Engineer: The target is an M15 family metallopeptidase from Nocardioidaceae: MIVNKTHPLTPVDFRPELRIVRGYQVATKAAGPLRSLLRAGERAGHQLKIASAFRSYDYQQGIHAQLVAEQGQRAADKVSARPGHSEHQTGLAIDLQTWDDPECAISSCFGKTPAGVWLSNHAWEYGFIVRYAEANQDITGYSPEPWHFRYVGRPLSWELHRAGAGSLEEFFGVGGGDYPEQ

The starting design is a 71-residue minibinder: MTEPEKLVAEANRLIKQRASLTYAMRPKAILLEIIFLWKGGDISEEEFIKLMRDFITIARAPVKRDRELHQ

Here is the predicted structure of the unmutated complex.
Amino acid sequence: MIVNKTHPLTPVDFRPELRIVRGYQVATKAAGPLRSLLRAGERAGHQLKIASAFRSYDYQQGIHAQLVAEQGQRAADKVSARPGHSEHQTGLAIDLQTWDDPECAISSCFGKTPAGVWLSNHAWEYGFIVRYAEANQDITGYSPEPWHFRYVGRPLSWELHRAGAGSLEEFFGVGGGDYPEQ
Amino acid sequence: MTEPEKLVAEANRLIKQRASLTYAMRPKAILLEIIFLWKGGDISEEEFIKLMRDFITIARAPVKRDRELHQ
Repeated sequence: MIVNKTHPLTPVDFRPELRIVRGYQVATKAAGPLRSLLRAGERAGHQLKIASAFRSYDYQQGIHAQLVAEQGQRAADKVSARPGHSEHQTGLAIDLQTWDDPECAISSCFGKTPAGVWLSNHAWEYGFIVRYAEANQDITGYSPEPWHFRYVGRPLSWELHRAGAGSLEEFFGVGGGDYPEQ
Repeated sequence: MTEPEKLVAEANRLIKQRASLTYAMRPKAILLEIIFLWKGGDISEEEFIKLMRDFITIARAPVKRDRELHQ
């Protein structure tokens, strides 16, 4: 399942089957793998915390609208997907942070923390990828987000890791980029 | 004020202390998500209070300058 700025969810108000993991809703298929990833990170000495997970169409609409009202459309689009275009609506996107380096929560320095480095090196073992990286900005339409992990399942995450693949869009031959001009 | 109201007020106060608009917007989005989960009935008040306390604990750390301008 690929969701990006040019590839909205269908139906636009799509909702997966959901489970609760540490107070957050996640897609049922990602819940077990997420628990395993978090446990493995904790056994490796990292204090991982979920920062964000499933957001419904309506929640994303409310969040995005509030940011637009406060800061305008252009600023809001830089940090918040438009409703129907957020990977978080699939229930397969998980934002992670660490109690050890809270100053790097939801910020690019997360990728340089011990927890962020551990996640980048091990998340693929549990079916997760770092979705938005420096090298894939043009095709994904997003700046790097080292806190954003997308569940794709172990067969695909291992293949992407083995092949050194840059993005889901490239692997599946799907278009990307920025929102269509209105 | 109720405990939820106190926590929301403190979270908003901490967000306003951020060095740049971009740093404030991502935490604001996270805060709104937690609020919508509670208001929408997806989590209990007890779960809401726990998530809010976690948010506040993290938000009290100094904010590193991180430029989403790399976007």

Where do they meet?

Analyst: The binder's second helix lies against target Y59, I63, L67 and V79, near the charged R55, E70 and E145. Its third helix covers target Y24, K49, W99 and P102. All structures and binding outcomes here are computed predictions, and none has been measured.

Engineer: Does L to V at binder position 37 leave predicted affinity intact?

Analyst: No, it drops sharply. L37, in the second helix, rests against target Y59. Valine is shorter and less suited to a helix, which may explain why no reliable complex emerges.

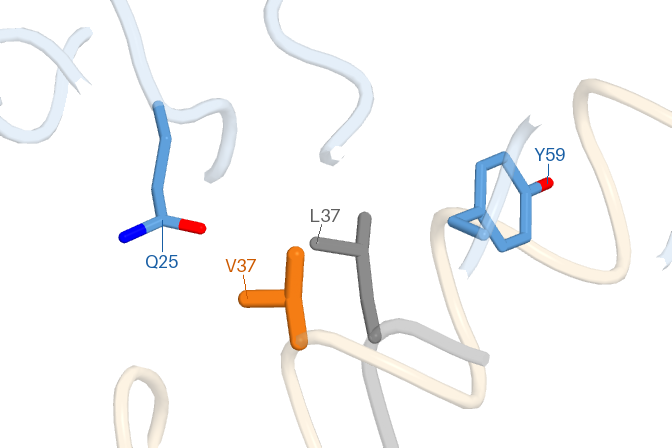
L to V at 37 near target Q25 and Y59, with the old side chain gray, the new one orange and target residues blue. Dashes in these pictures mark polar contacts in a single prediction; only those that persist from model to model count as bonds in the text.

Engineer: What happens to binding with R to L at position 26?

Analyst: It is predicted to get much weaker. R26 lies along target V79, I106 and W147 and forms a salt bridge with E145. Leucine has neither the reach nor the charge, and its binding mode is uncertain.

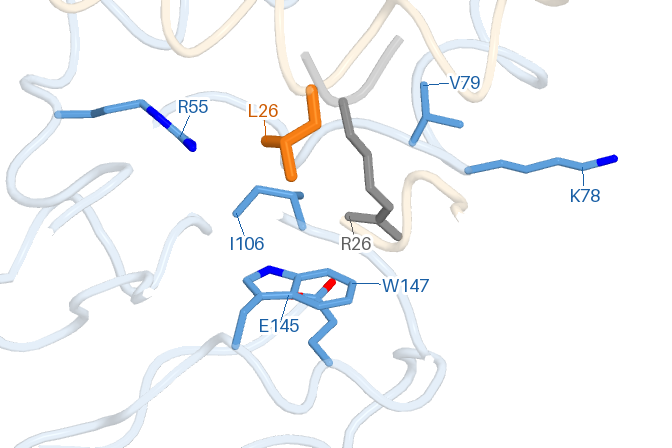
R to L at 26 near target V79, I106, E145 and W147.

Engineer: Is L to E at position 32 better, worse or the same?

Analyst: Far worse, in the prediction. L32 sits against target I63 and Q66. No dependable pose forms with glutamate, plausibly because burying a charge beside isoleucine is costly.

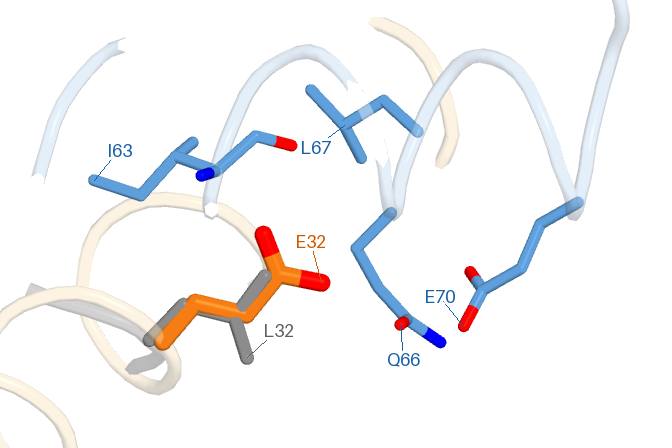
L to E at 32, overlaid on the earlier pose, near target I63 and Q66.

Engineer: Would R to Y at position 26 compromise the binder's hold?

Analyst: Yes, the modelled hold loosens. Tyrosine still meets target V79, I106 and W147, but the E145 salt bridge goes. Binder I58 picks up target K49, apparently without compensating.

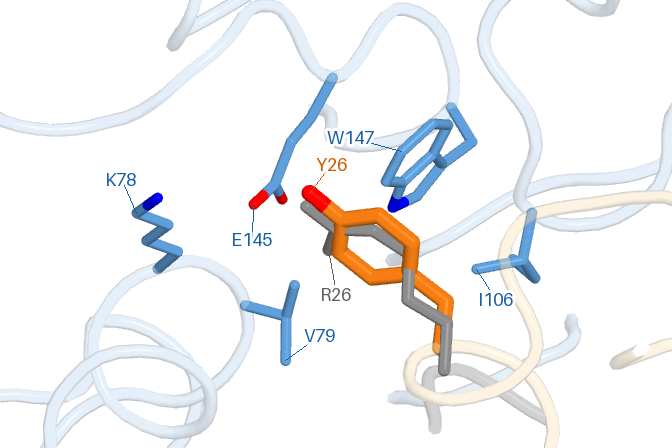
R to Y at 26 near target V79, I106, E145 and W147.

Engineer: Does affinity survive E to M at position 33?

Analyst: No, predicted affinity falls steeply. E33 hydrogen-bonds to target S52 and the A53 backbone, and pairs with R55. Uncharged methionine cannot reproduce that network, which probably explains the lack of a convincing complex.

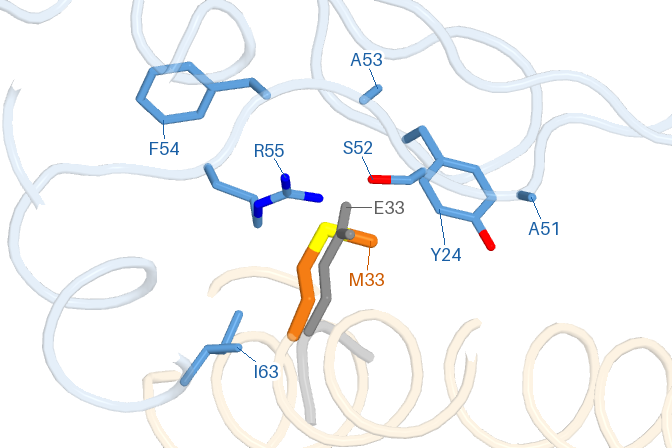
E to M at 33, overlaid on the earlier pose, near target S52, A53 and R55.

Engineer: What if we go with K to Q at position 28?

Analyst: Computed binding gets much weaker. K28 leans on target L67 and pairs with E70. Glutamine is neutral, with a shorter nonpolar stem, but without a trustworthy pose the cause is unclear.

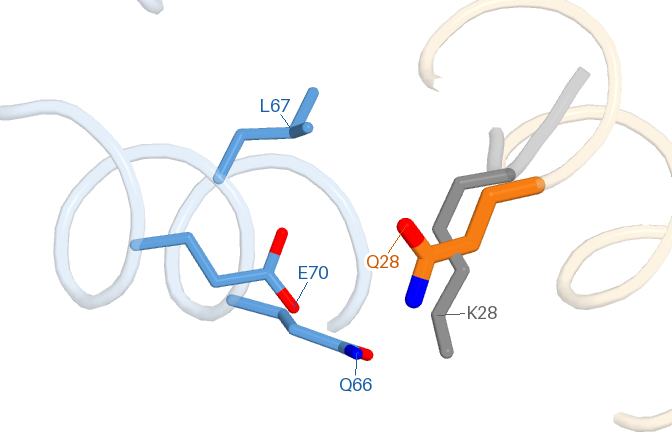
K to Q at 28 near target L67 and E70.

Engineer: How does D to M at position 54 compare with the working design?

Analyst: It is predicted to be far worse. D54, in the third helix, touches target W99 and forms a salt bridge with K49. Methionine finds no reliable placement, perhaps because that charge pairing helps position the helix.

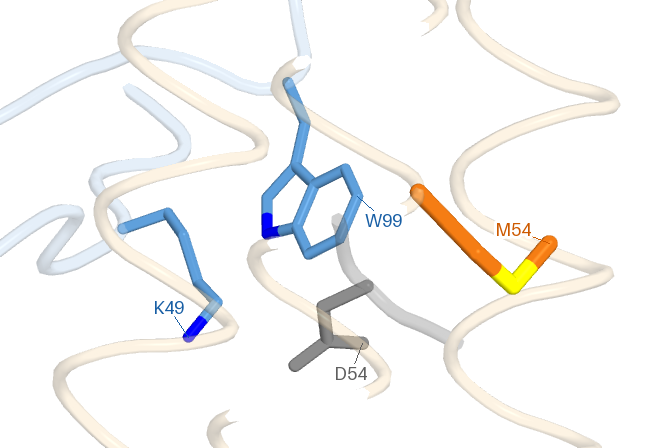
D to M at 54, overlaid on the earlier pose, near target K49 and W99.

Engineer: Would I to F at position 58 loosen the hold?

Analyst: Unlikely; the predicted hold tightens. I58 contacts target Q97, W99 and P102. Phenylalanine keeps these and adds K49, T98 and A105, suggesting the ring fills spare room. Binder D42 stops packing against target Y59. F58 enters the working design.

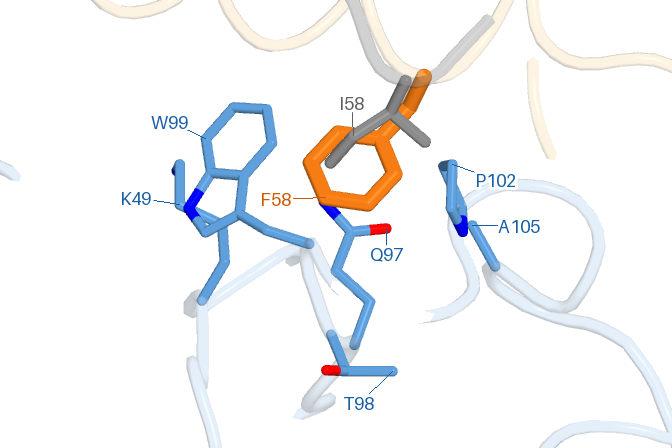
I to F at 58 near target K49, Q97, T98, W99, P102 and A105.

Engineer: With F58 present, does R to Y at position 26 preserve affinity?

Analyst: No, expected affinity drops greatly, with no credible pose. Here R26 touches target V79, I106 and W147 without the E145 salt bridge, so losing that bridge cannot be the whole explanation.

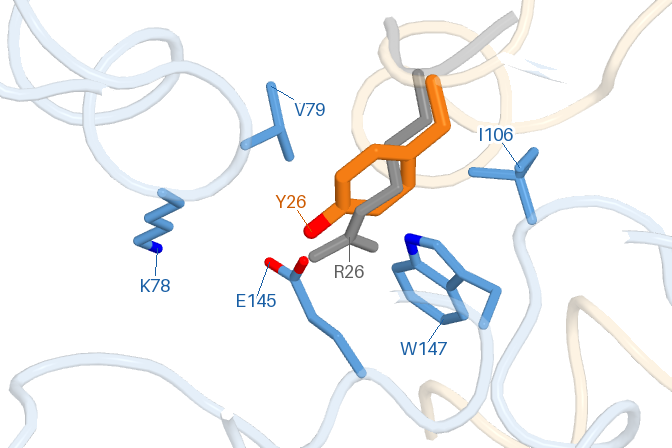
R to Y at 26, overlaid on the earlier pose, near target V79, I106 and W147.

Engineer: What does L to Y at position 37 do to binding?

Analyst: It is roughly unchanged in the prediction. Tyrosine leaves target Y59 for Y24 and Q25, hydrogen-bonding to the backbones of Q25 and F54. It seems long enough to find substitute partners, as valine may not be. L37 stays.

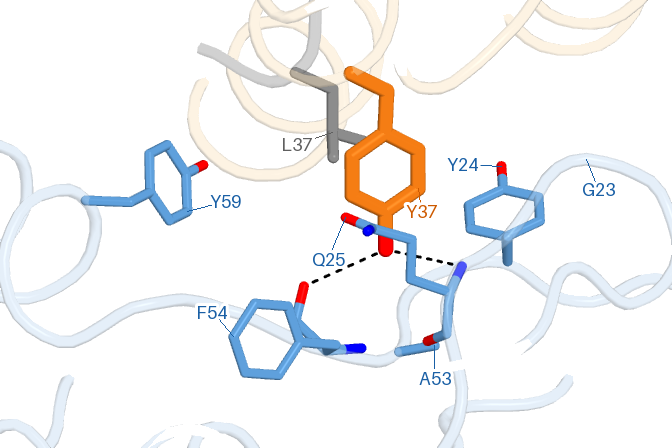
L to Y at 37 near target Y24, Q25, F54 and Y59.

Engineer: Is L to R at position 51 better, worse or the same?

Analyst: Better, as modelled. Like leucine, arginine lies against target Y24, but its tip also hydrogen-bonds to the G23 backbone, which likely helps. Elsewhere, binder K64 pairs with target E103, L69 reaches C109 and D42 trades Q25 for Y59, while binder E33 and F36 each lose a hydrogen bond involving backbone. R51 is carried forward.

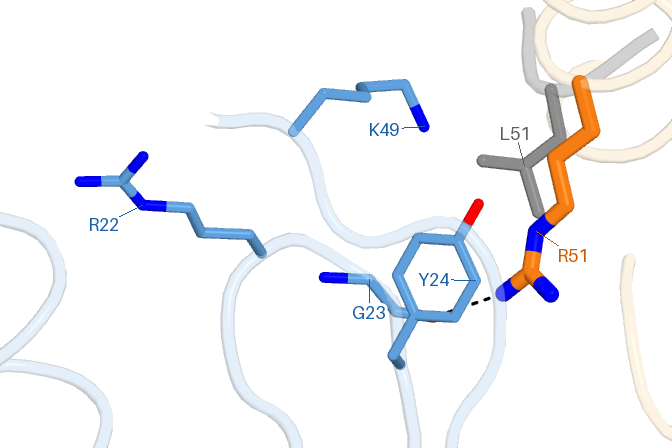
L to R at 51 near target G23 and Y24.

Engineer: Would E to K at position 33 compromise the hold?

Analyst: Yes, severely, by prediction. Lysine reaches the target's F54 backbone and I63, but loses the S52 hydrogen bond and puts a positive charge beside R55, where there was a salt bridge. Together with the methionine design, this suggests the site wants an acid.

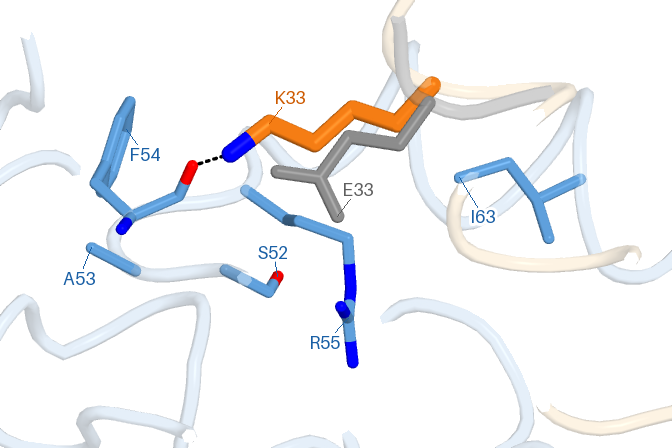
E to K at 33 near target S52, F54, R55 and I63.

Engineer: Does P to A at position 62 leave affinity intact?

Analyst: Predicted affinity actually increases. Either residue only grazes target E103, so direct contact doesn't explain it. Removing proline may let the third helix settle differently: binder R65 now meets target E103 and C109, in place of K64 and L69. A62 joins the working design.

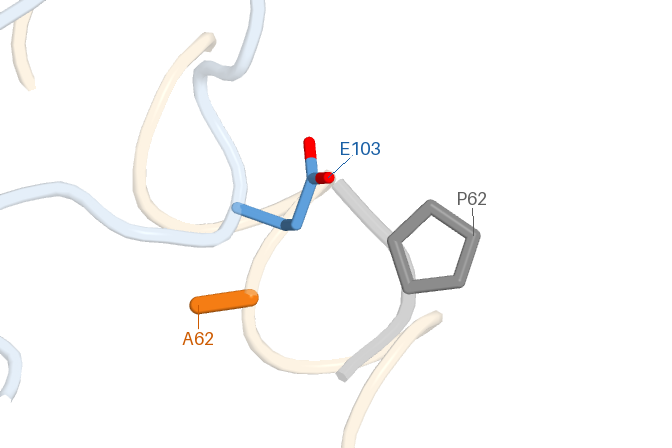
P to A at 62 near target E103, with the old binder overlaid on the new pose.

Engineer: On this design, what happens with R to Y at position 26?

Analyst: Computed binding hardly changes. Tyrosine keeps target V79, I106 and W147 and rests against E145 without a salt bridge, while binder A62 moves onto target E103. The cost of this replacement appears to depend on the rest of the binder. R26 stays.

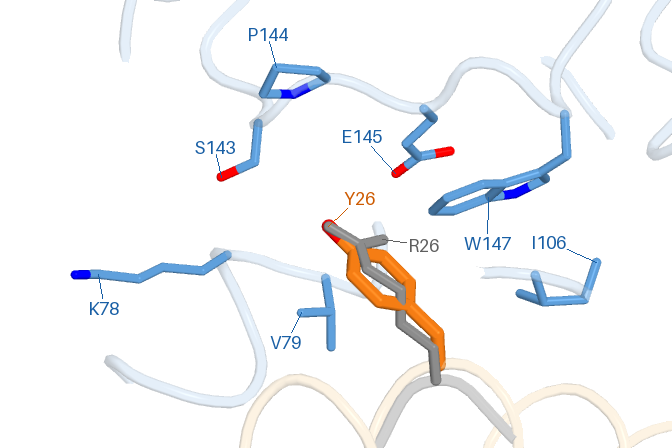
R to Y at 26 near target V79, I106, E145 and W147.

Engineer: How does F to Y at position 36 compare?

Analyst: About the same, in the model. Both rings cover target Y59, G62 and I63, and the hydroxyl gains no partner. F36 stays.

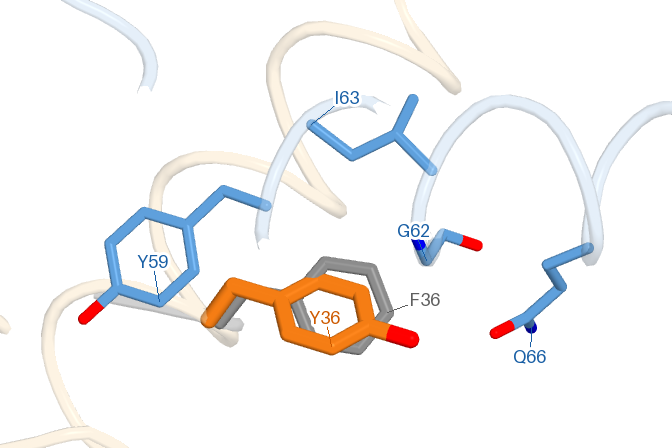
F to Y at 36 near target Y59, G62 and I63.

Engineer: Would K to L at position 28 weaken the hold?

Analyst: Unlikely; the predicted hold is similar. Leucine loses the salt bridge to target E70 but keeps L67. Nonpolar contact may therefore matter more than charge, which would fit glutamine's result, though that comes from an earlier design. K28 stays.

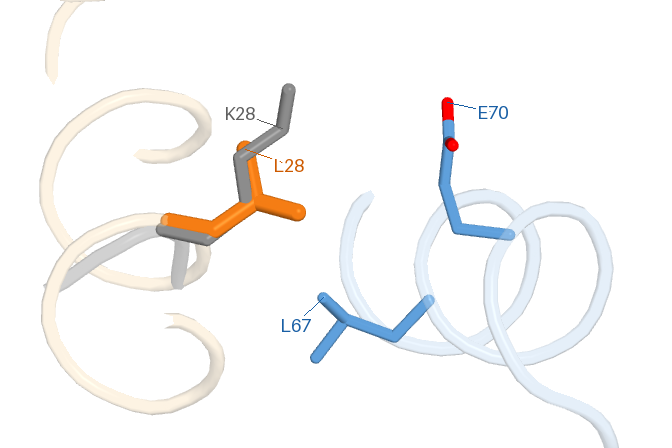
K to L at 28 near target L67 and E70.

Engineer: Does A to W at position 29 preserve affinity?

Analyst: No, modelled affinity drops. A29 only brushes target I63 and L67. Tryptophan reaches S52, R55 and I106, and binder I30 and A62 gain contacts, but binder L21, M25 and R26 lose target Q71, A75 and V79 respectively. The bulk probably levers that end of the helix away.

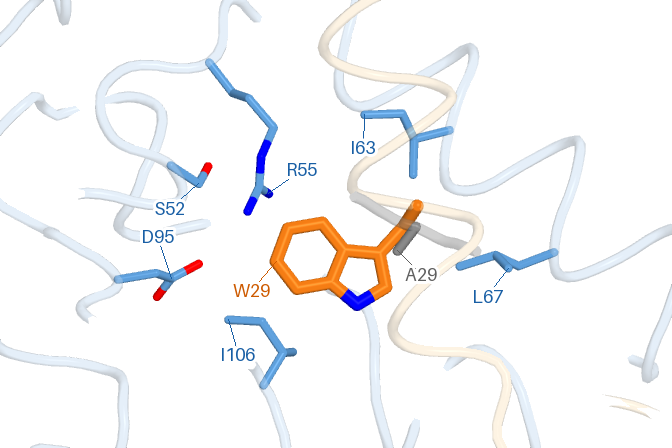
A to W at 29 near target S52, R55, I63, L67 and I106.

Engineer: Which design is best overall?

Analyst: The one carrying F58, R51 and A62, which has a confidently modelled interface and is predicted to bind far better than the start: MTEPEKLVAEANRLIKQRASLTYAMRPKAILLEIIFLWKGGDISEEEFIKRMRDFITFARAAVKRDRELHQ

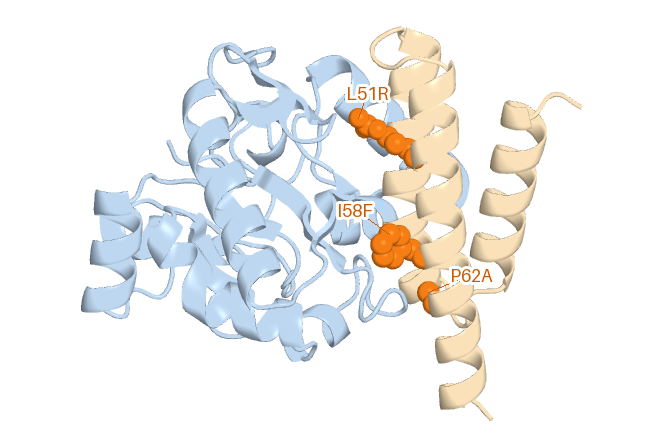
The final complex, with the target pale blue, the binder pale orange and changed side chains as orange spheres.

Engineer: So what does this target want from a binder?

Analyst: On the second helix, the predictions favor an acid at 33 facing target S52 and R55, a nonpolar residue at 32 beside I63, an aromatic at 36 over Y59, and a small residue at 29. Arginine is the most dependable choice at 26. Lysine or leucine suits 28, and leucine or tyrosine suits 37.

On the third helix, they favor an aromatic at 58 beside target W99 and P102, an acid at 54 for K49, arginine at 51 reaching the G23 backbone, and alanine over proline at 62.

They argue against removing either acid, placing an acid at 32, crowding 29, or using leucine at 26, glutamine at 28 or valine at 37.